Designing a minibinder against Thorarchaeota Cmr5

A tryptophan on one of the target's helices is the landmark of this site, with leucines, isoleucines and a valine nearby and polar residues around the rim. The target is Cmr5, a CRISPR type III-B/RAMP module-associated protein from a Thorarchaeota archaeon, and the binder is an 87-residue minibinder. All structures and binding effects here were inferred by computation, and none was observed in an experiment.

Target sequence: MNDTGLAQIGDTLVNLCYSVAKSLTIGKMVGEKVRDSVLAKAIRSNPIYGQIGRRTDAGAAGDAYEAIMAYLWLTGQTTIEEIITILRGNLVIDDRTSRKREAEAAALAFQKLLETMASRLPKESQ

Starting binder: GIEEKMERLEELLKSSEGEDEAFMAFVRFVLDILAEIYSSSSSSDPETRRLILAALKAKLREERNDFGSPEAREMVQLLLEIASELQ

Modelled complex:
């Protein structure tokens, strides 16, 4: 599977997990797509982003986030339930939260998810 | 049972040469999640599991609106049945 394929799987994975985490948090069922800008903000805050090559636009950075999550999930290093639990535990919103404030809260939740996951990635040999 | 339906899905995934690559990846994605739920036994949070299954069923129903082969329709139907039996 190439990096583009990992990002495509990761996009679906991230959207599912966020939708479930948000539904649990606000107490009603919702379906959501996570904005590329949210994921880009989350990964740019993590030192791992420098290690995997810097990206200059939100689409490329978001794809990198998605590929990381797909890799970890497909290799058995995380589960759907673990991802949802971490997102739910860090998503500070309610059903009255504006879209703008929600995007900010989501970015922080995804930042925390990546902080948990980054150490599980294989290190490059030097 | 669920195991028999998962086995049938694996057979269909291996034998369906003419299907769209994106569709086949989606079927594999859903099957892998359902297998994870099936194998995790009683330790999962029931509300989280319910919402995962509900979200998967909603997405599968959207894919059913596509004009597809009999094999593609069977794969979607089997996934829906497994999801319903896990609830």
């Amino acid at each position: 599977m190439n990096d583009t394929g990992l990002a495509q799987i990761g996009d679906t994975l991230v959207n599912l997990c966020y939708s479930v985490a948000k539904s649990l948090t606000i107490g009603k069922m919702v379906g959501e797509k996570v904005r590329d800008s949210v994921l880009a903000k989350a990964i740019r805050s993590n030192p791992i982003y420098g290690q995997i090559g810097r990206r200059t636009d939100a689409g490329a950075a978001g794809d990198a986030y998605e590929a990381i999550m797909a890799y970890l999930w497909l290799t058995g290093q995380t589960t759907i339930e673990e991802i949802i639990t971490i997102l739910r535990g860090n998503l500070v919103i309610d059903d009255r939260t504006s879209r703008k404030r929600e995007a900010e809260a989501a970015a922080l939740a995804f930042q925390k998810l990546l902080e948990t996951m980054a150490s599980r990635l294989p290190k490059e040999s030097q | 049972g669920i195991e028999e339906k998962m086995e049938r899905l694996e057979e269909l995934l291996k034998s369906s040469e003419g299907e769209d690559e994106a569709f086949m990846a989606f079927v594999r994605f859903v099957l892998d999640i359902l297998a994870e739920i099936y194998s995790s036994s009683s330790s999962s949070d029931p509300e989280t599991r319910r919402l995962i299954l509900a979200a998967l069923k909603a997405k599968l129903r959207e894919e059913r609106n596509d004009f597809g082969s009999p094999e593609a329709r069977e794969m979607v139907q089997l996934l829906l049945e497994i999801a319903s039996e896990l609830q």

The binder met the target through its second and third helices. Substitutions always refer to the binder, and each design was compared with the parent, meaning the best design up to that point.

1. I33L changed a helix 2 isoleucine that rested against the target's Trp73 and Ile80. From what the model said, it likely diminished binding, and it was dropped. The complex could no longer be placed with confidence, so there were no reliable contacts to read. Leucine branches farther from the backbone, and that shape may have fitted poorly beside the tryptophan.

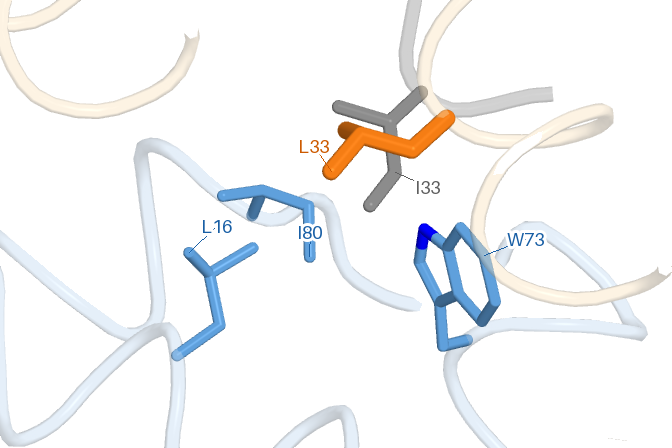
I33L with the target's Leu16, Trp73 and Ile80, showing the old side chain in gray, the new one in orange and target residues in blue. The close-ups each come from a single predicted structure, whose polar contacts are dashed; a bond that most other predictions lack is treated as absent in the text.

2. E47M replaced a helix 3 glutamate that lay against the target's Leu24. It likely made a looser binder than the parent and was set aside. Again the model found no dependable arrangement for the complex. Methionine would seem a natural partner for leucine, so the contacts left this result unexplained.

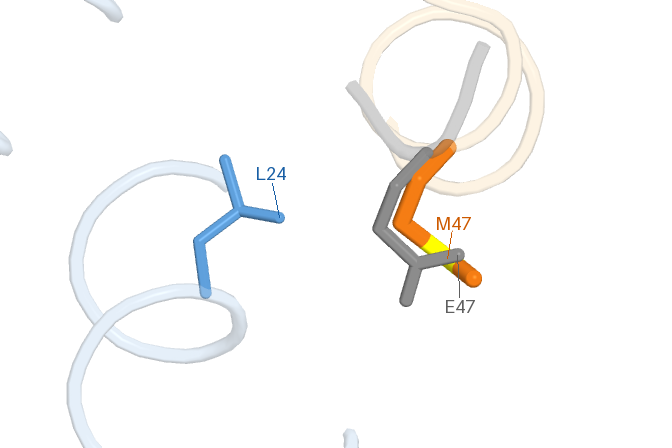
E47M beside the target's Leu24.

3. I52L altered a helix 3 residue nestled among the target's Val20, Ile80 and Ile84. The variant was predicted to bind no differently, so the parent stayed. Leucine reached Leu16 but gave up Ile84. Binder Leu51 also lost Val20, and binder Asp45 lost its backbone hydrogen bond to the target's Glu81. This greasy patch apparently accepted either isomer.

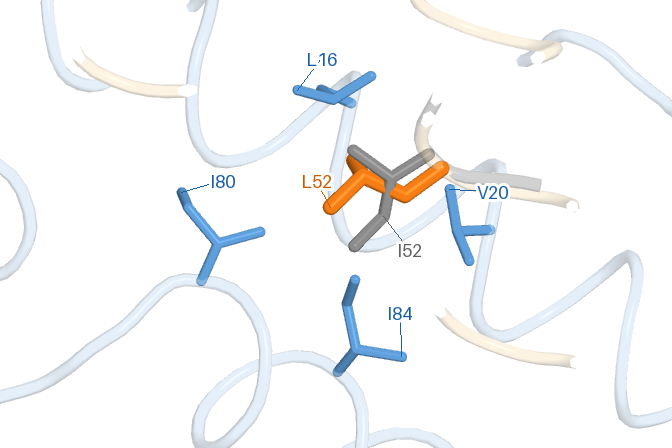
I52L among the target's Leu16, Val20, Ile80 and Ile84.

4. I33A shortened the isoleucine that touched the target's Trp73 and Ile80. Predicted target engagement improved greatly, and this design became the parent. Alanine kept only the Trp73 contact, while binder Phe29 gained one with the target's Leu16. Taken with the leucine result, this suggested that position 33 was crowded, and that a small, helix-friendly side chain let the helix settle against the target.

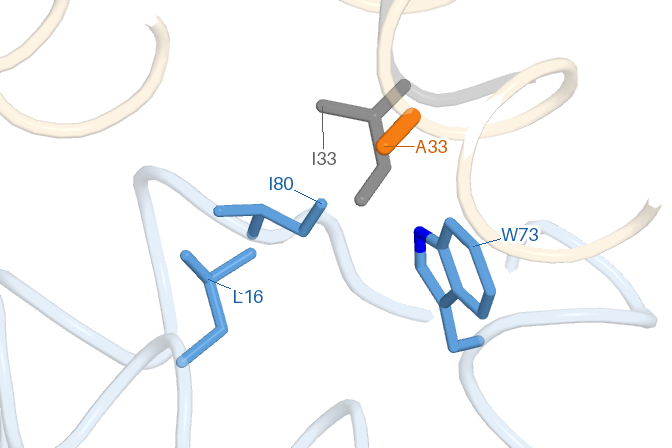
I33A with the target's Leu16, Trp73 and Ile80.

5. A22Q lengthened a helix 2 residue that only grazed the target's Gln8. Swapped into the parent, it did not alter predicted binding and was not kept. Glutamine could have offered a hydrogen bond, but it too merely brushed Gln8, probably because it sat too far out on the rim.

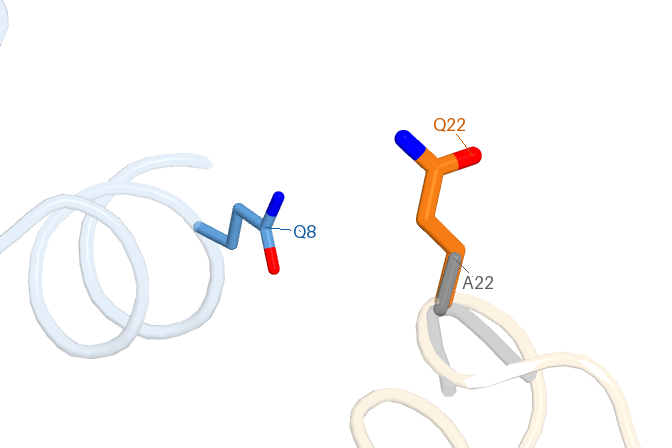
A22Q near the target's Gln8.

6. F29S and D32Y changed helix 2 together. Binder Phe29 had touched the target's Thr12, Leu13, Leu16 and Trp73, and binder Asp32 had touched Trp73. What followed was a predicted gain in binding, and the pair went into the new parent. Ser29 kept only Thr12, while Tyr32 lay against both Trp73 and Leu74. Binder Ala25 also gained the target's Gln8, and binder Ile52 gained Leu16. An aromatic ring plausibly suited that nonpolar surface better than a carboxylate, and removing the phenylalanine may have eased crowding, but neither substitution was tested alone.

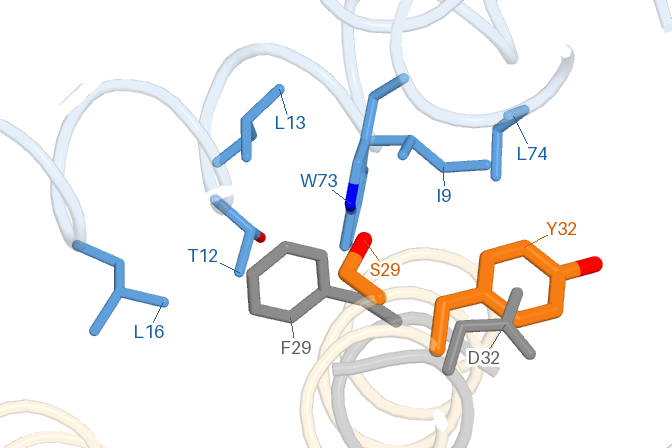
F29S and D32Y with the target's Thr12, Leu13, Leu16, Trp73 and Leu74.

7. A25G and A54Q replaced alanines that touched the target's Gln8 and Met29, respectively. According to the model, the pair likely weakened binding, and it was dropped. Gly25 lost Gln8 and only skimmed Ile9, while Gln54 made just marginal contact with Met29. Glycine removes a methyl group and tends to loosen a helix, but either substitution could have been responsible.

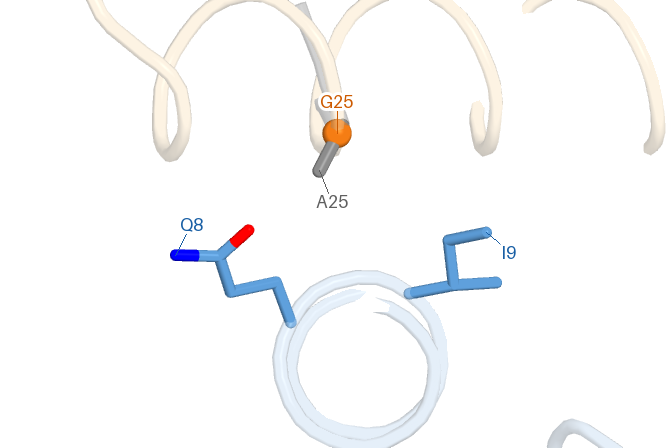
A25G near the target's Gln8 and Ile9.

8. A25G and Y32A trimmed the alanine against the target's Gln8 and the tyrosine against its Trp73 and Leu74. They likely left the binder looser than the parent, and neither was kept. Gly25 again just skimmed Ile9, and Ala32 held Trp73 but could not reach Leu74. Losing the ring was a plausible cost, although the glycine shared with the previous design could also have explained the decline.

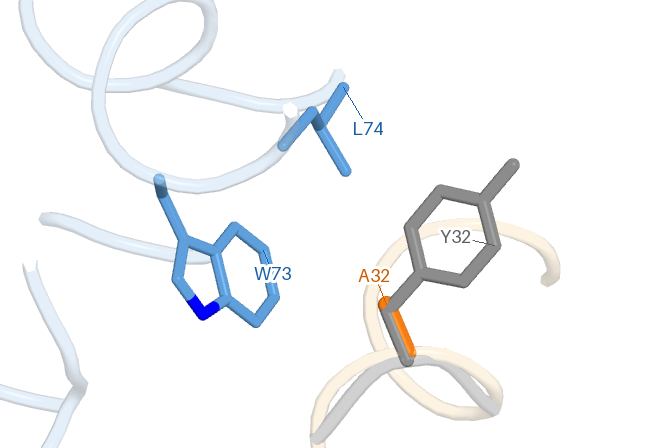
Y32A with the target's Trp73 and Leu74.

9. A54E put a charge on the helix 3 position that touched Met29, a loop residue of the target. The variant was expected to bind about as well as the parent, which stayed. Glutamate retained the Met29 contact, presumably through its methylene groups, with the charge left in solvent.

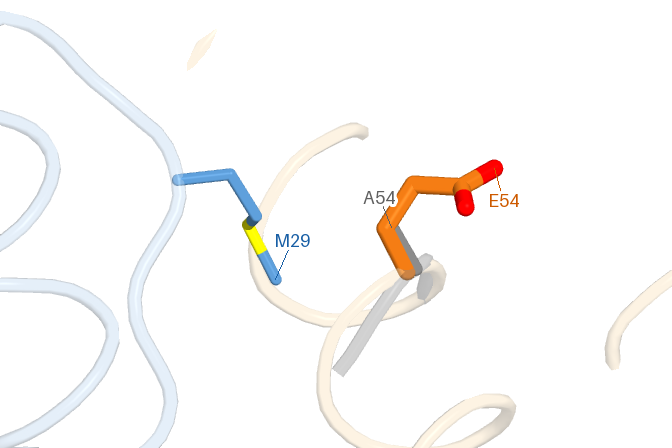
A54E beside the target's Met29.

10. A55Y enlarged a helix 3 alanine that was only just within reach of the target's Leu16, Val20 and Met29. Modelled engagement improved, and this design became the parent. Tyrosine lay against Leu16, Ser19 and Gly31 of the target. It probably filled space that alanine had left empty, and a ring with a hydroxyl suits such a partly polar surface.

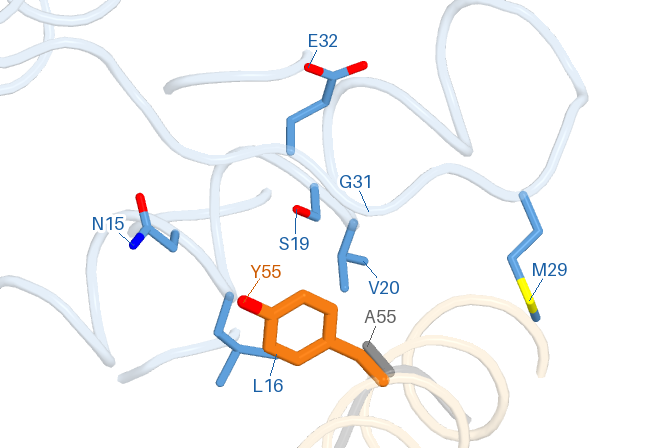
A55Y with the target's Leu16, Ser19, Val20, Met29 and Gly31.

11. E36Y and L56F introduced aromatics on both helices. Binder Glu36 had hydrogen-bonded to the target's Trp73 and the backbone of Ile80 while touching Thr79 and Ile80, and binder Leu56 had touched Leu16. In the parent, these swaps impaired predicted binding and were dropped. Tyr36 lost the hydrogen bonds and hardly reached Thr79, while Phe56 still met Leu16. Binder Phe26, Ser29 and Tyr55 picked up the target's Thr12, Trp73 and Asn15, respectively, but binder Thr48 lost Ile84 and Ile52 lost Val20. Losing the glutamate's polar anchor seemed the likeliest cause, though extra bulk at 56 could have contributed.

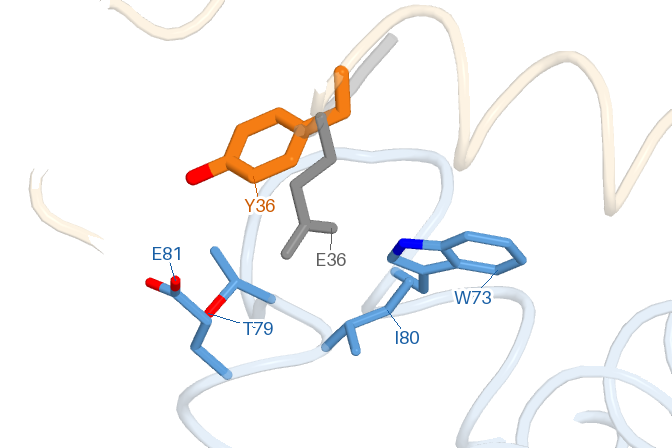
E36Y with the target's Trp73, Thr79 and Ile80.

12. S29A removed the hydroxyl from the binder serine that touched the target's Thr12. No net effect on binding was predicted, and serine stayed. Alanine kept Thr12 and added Ile9, which suggested that the hydroxyl mattered little and either small residue would do.

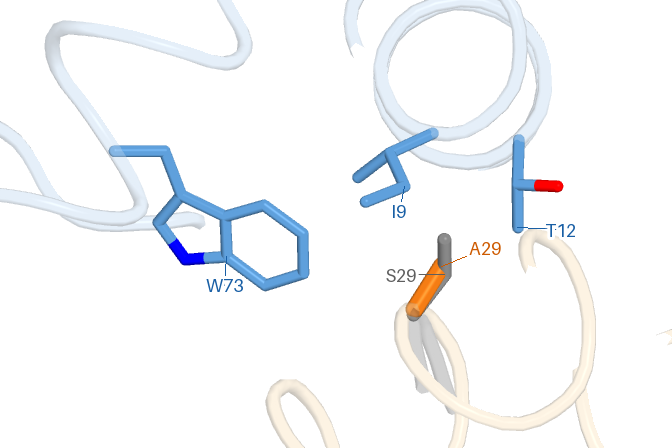
S29A with the target's Ile9, Thr12 and Trp73.

13. A54E again replaced the alanine against the target's Met29, this time next to binder Tyr55. Going by the model, it likely had no effect on binding, and it was not kept. Glutamate once more touched Met29, consistent with a tolerant edge position.

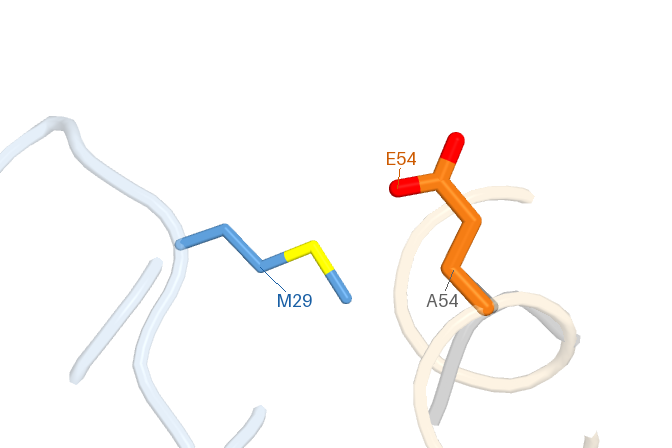
A54E next to the target's Met29.

14. T48I replaced a helix 3 threonine that rested on the target's Ile84. The binder was likely neither tighter nor looser, so the parent stood. Isoleucine added the target's Leu24 and Glu81, but binder Ile52 lost Val20. The added nonpolar surface may simply have redistributed the packing.

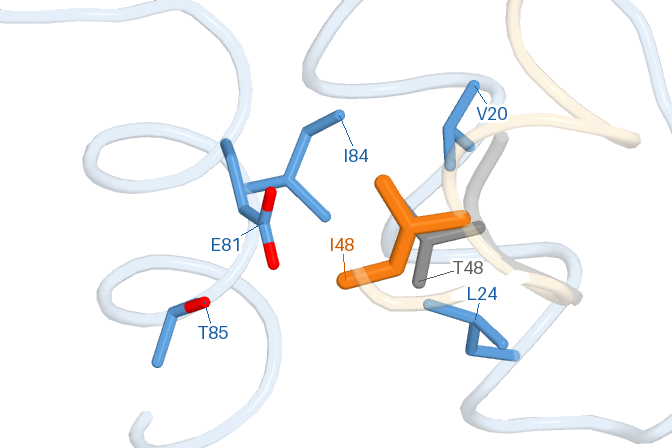
T48I with the target's Val20, Leu24, Glu81 and Ile84.

15. S69T changed a binder loop residue that had no lasting contact with the target. The variant was predicted to bind much as before and was not adopted. Threonine made no stable contact either, so its extra methyl presumably had nothing to act on.

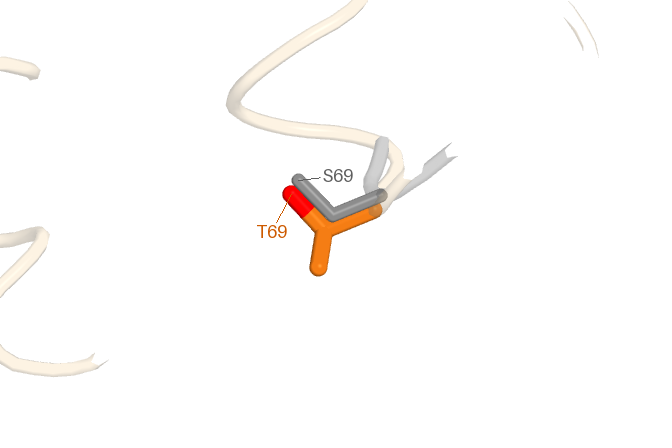
S69T, with no target residue close enough to be drawn.

16. E21P replaced a helix 2 glutamate that lightly brushed the target's Gln8. Computed engagement was comparable to that of the parent, which stayed. Proline brushed Gln8 in the same way. It often disrupts helices, but was probably tolerated because it sat near the start of this one.

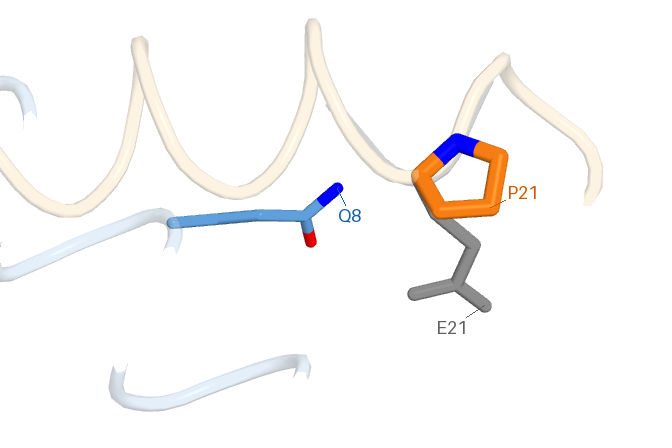
E21P near the target's Gln8.

17. L51A cut back a helix 3 leucine that spanned the target's Val20, Ser23, Leu24 and Met29. Introduced into the parent, it left predicted binding about the same and was not kept. Alanine held only Val20. Binder Ile52 lost the target's Leu16 and binder Ala54 lost Met29, while Thr48 gained Leu24. The contacts did not explain why so much packing was dispensable.

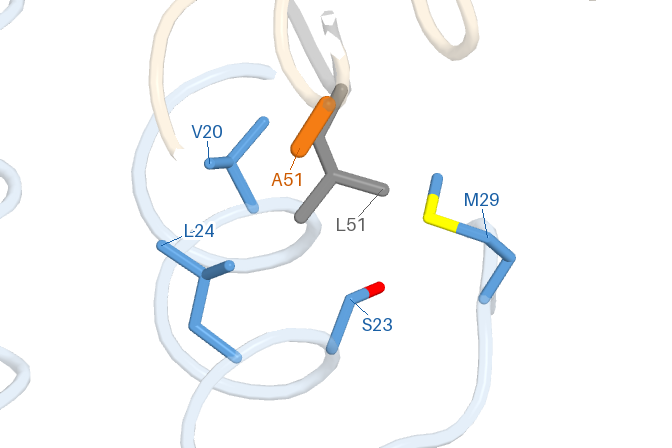
L51A with the target's Val20, Ser23, Leu24 and Met29.

18. T48I and L51A together replaced the threonine on the target's Ile84 and the leucine across its Val20, Ser23, Leu24 and Met29. The predicted result was no net change, and the parent was retained. Ile48 touched Glu81 and Ile84, Ala51 touched Leu24, and binder Ile52 lost Leu16. Binder Glu47 formed a salt bridge with the target's Arg88, but binder Asp45 came close to the like-charged Glu81, so gains and losses may have cancelled.

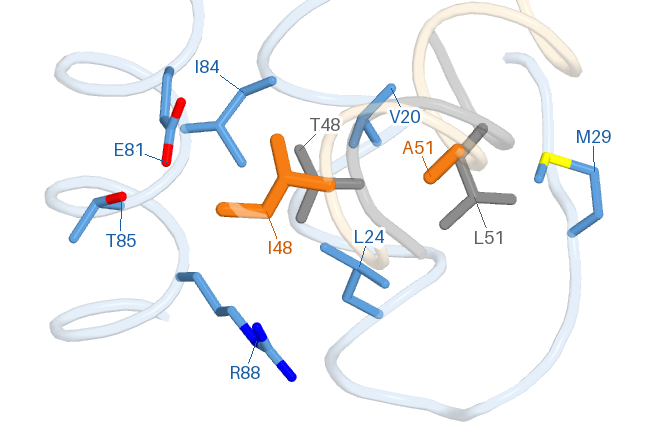
T48I and L51A with the target's Val20, Leu24, Met29, Glu81, Ile84 and Arg88.

The best overall was design 10, carrying F29S, D32Y, I33A and A55Y. It was predicted to bind far better than the starting binder, with a confidently modelled interface in which Tyr32 also hydrogen-bonded to the backbone of the target's Trp73 and Leu74.

Final binder: GIEEKMERLEELLKSSEGEDEAFMAFVRSVLYALAEIYSSSSSSDPETRRLILAYLKAKLREERNDFGSPEAREMVQLLLEIASELQ

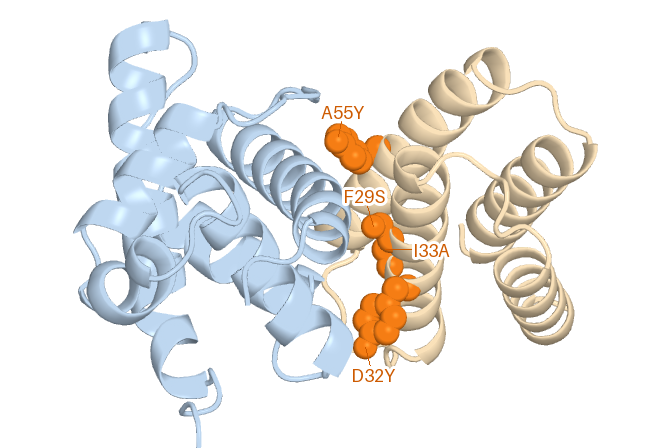
The final complex, with the target in pale blue, the binder in pale orange and the side chains that differ from the start as orange spheres.

So what does this target want? Around its Trp73, the predictions favor alanine at binder position 33, a tyrosine at 32 together with a small residue at 29, and a glutamate at 36 to hydrogen-bond with Trp73 and the Ile80 backbone. On helix 3, they favor tyrosine at 55 against the target's Leu16, Ser19 and Gly31, with isoleucine or leucine at 52 for the patch around Val20 and Ile80. Binder positions 21, 22, 48, 51, 54 and 69 tolerated the single substitutions tried, with no predicted gain. The predictions argue against isoleucine or leucine at 33 and methionine at 47. They also give reason to avoid glycine at 25 and the combination of aromatics at 36 and 56, although those substitutions were never tested singly.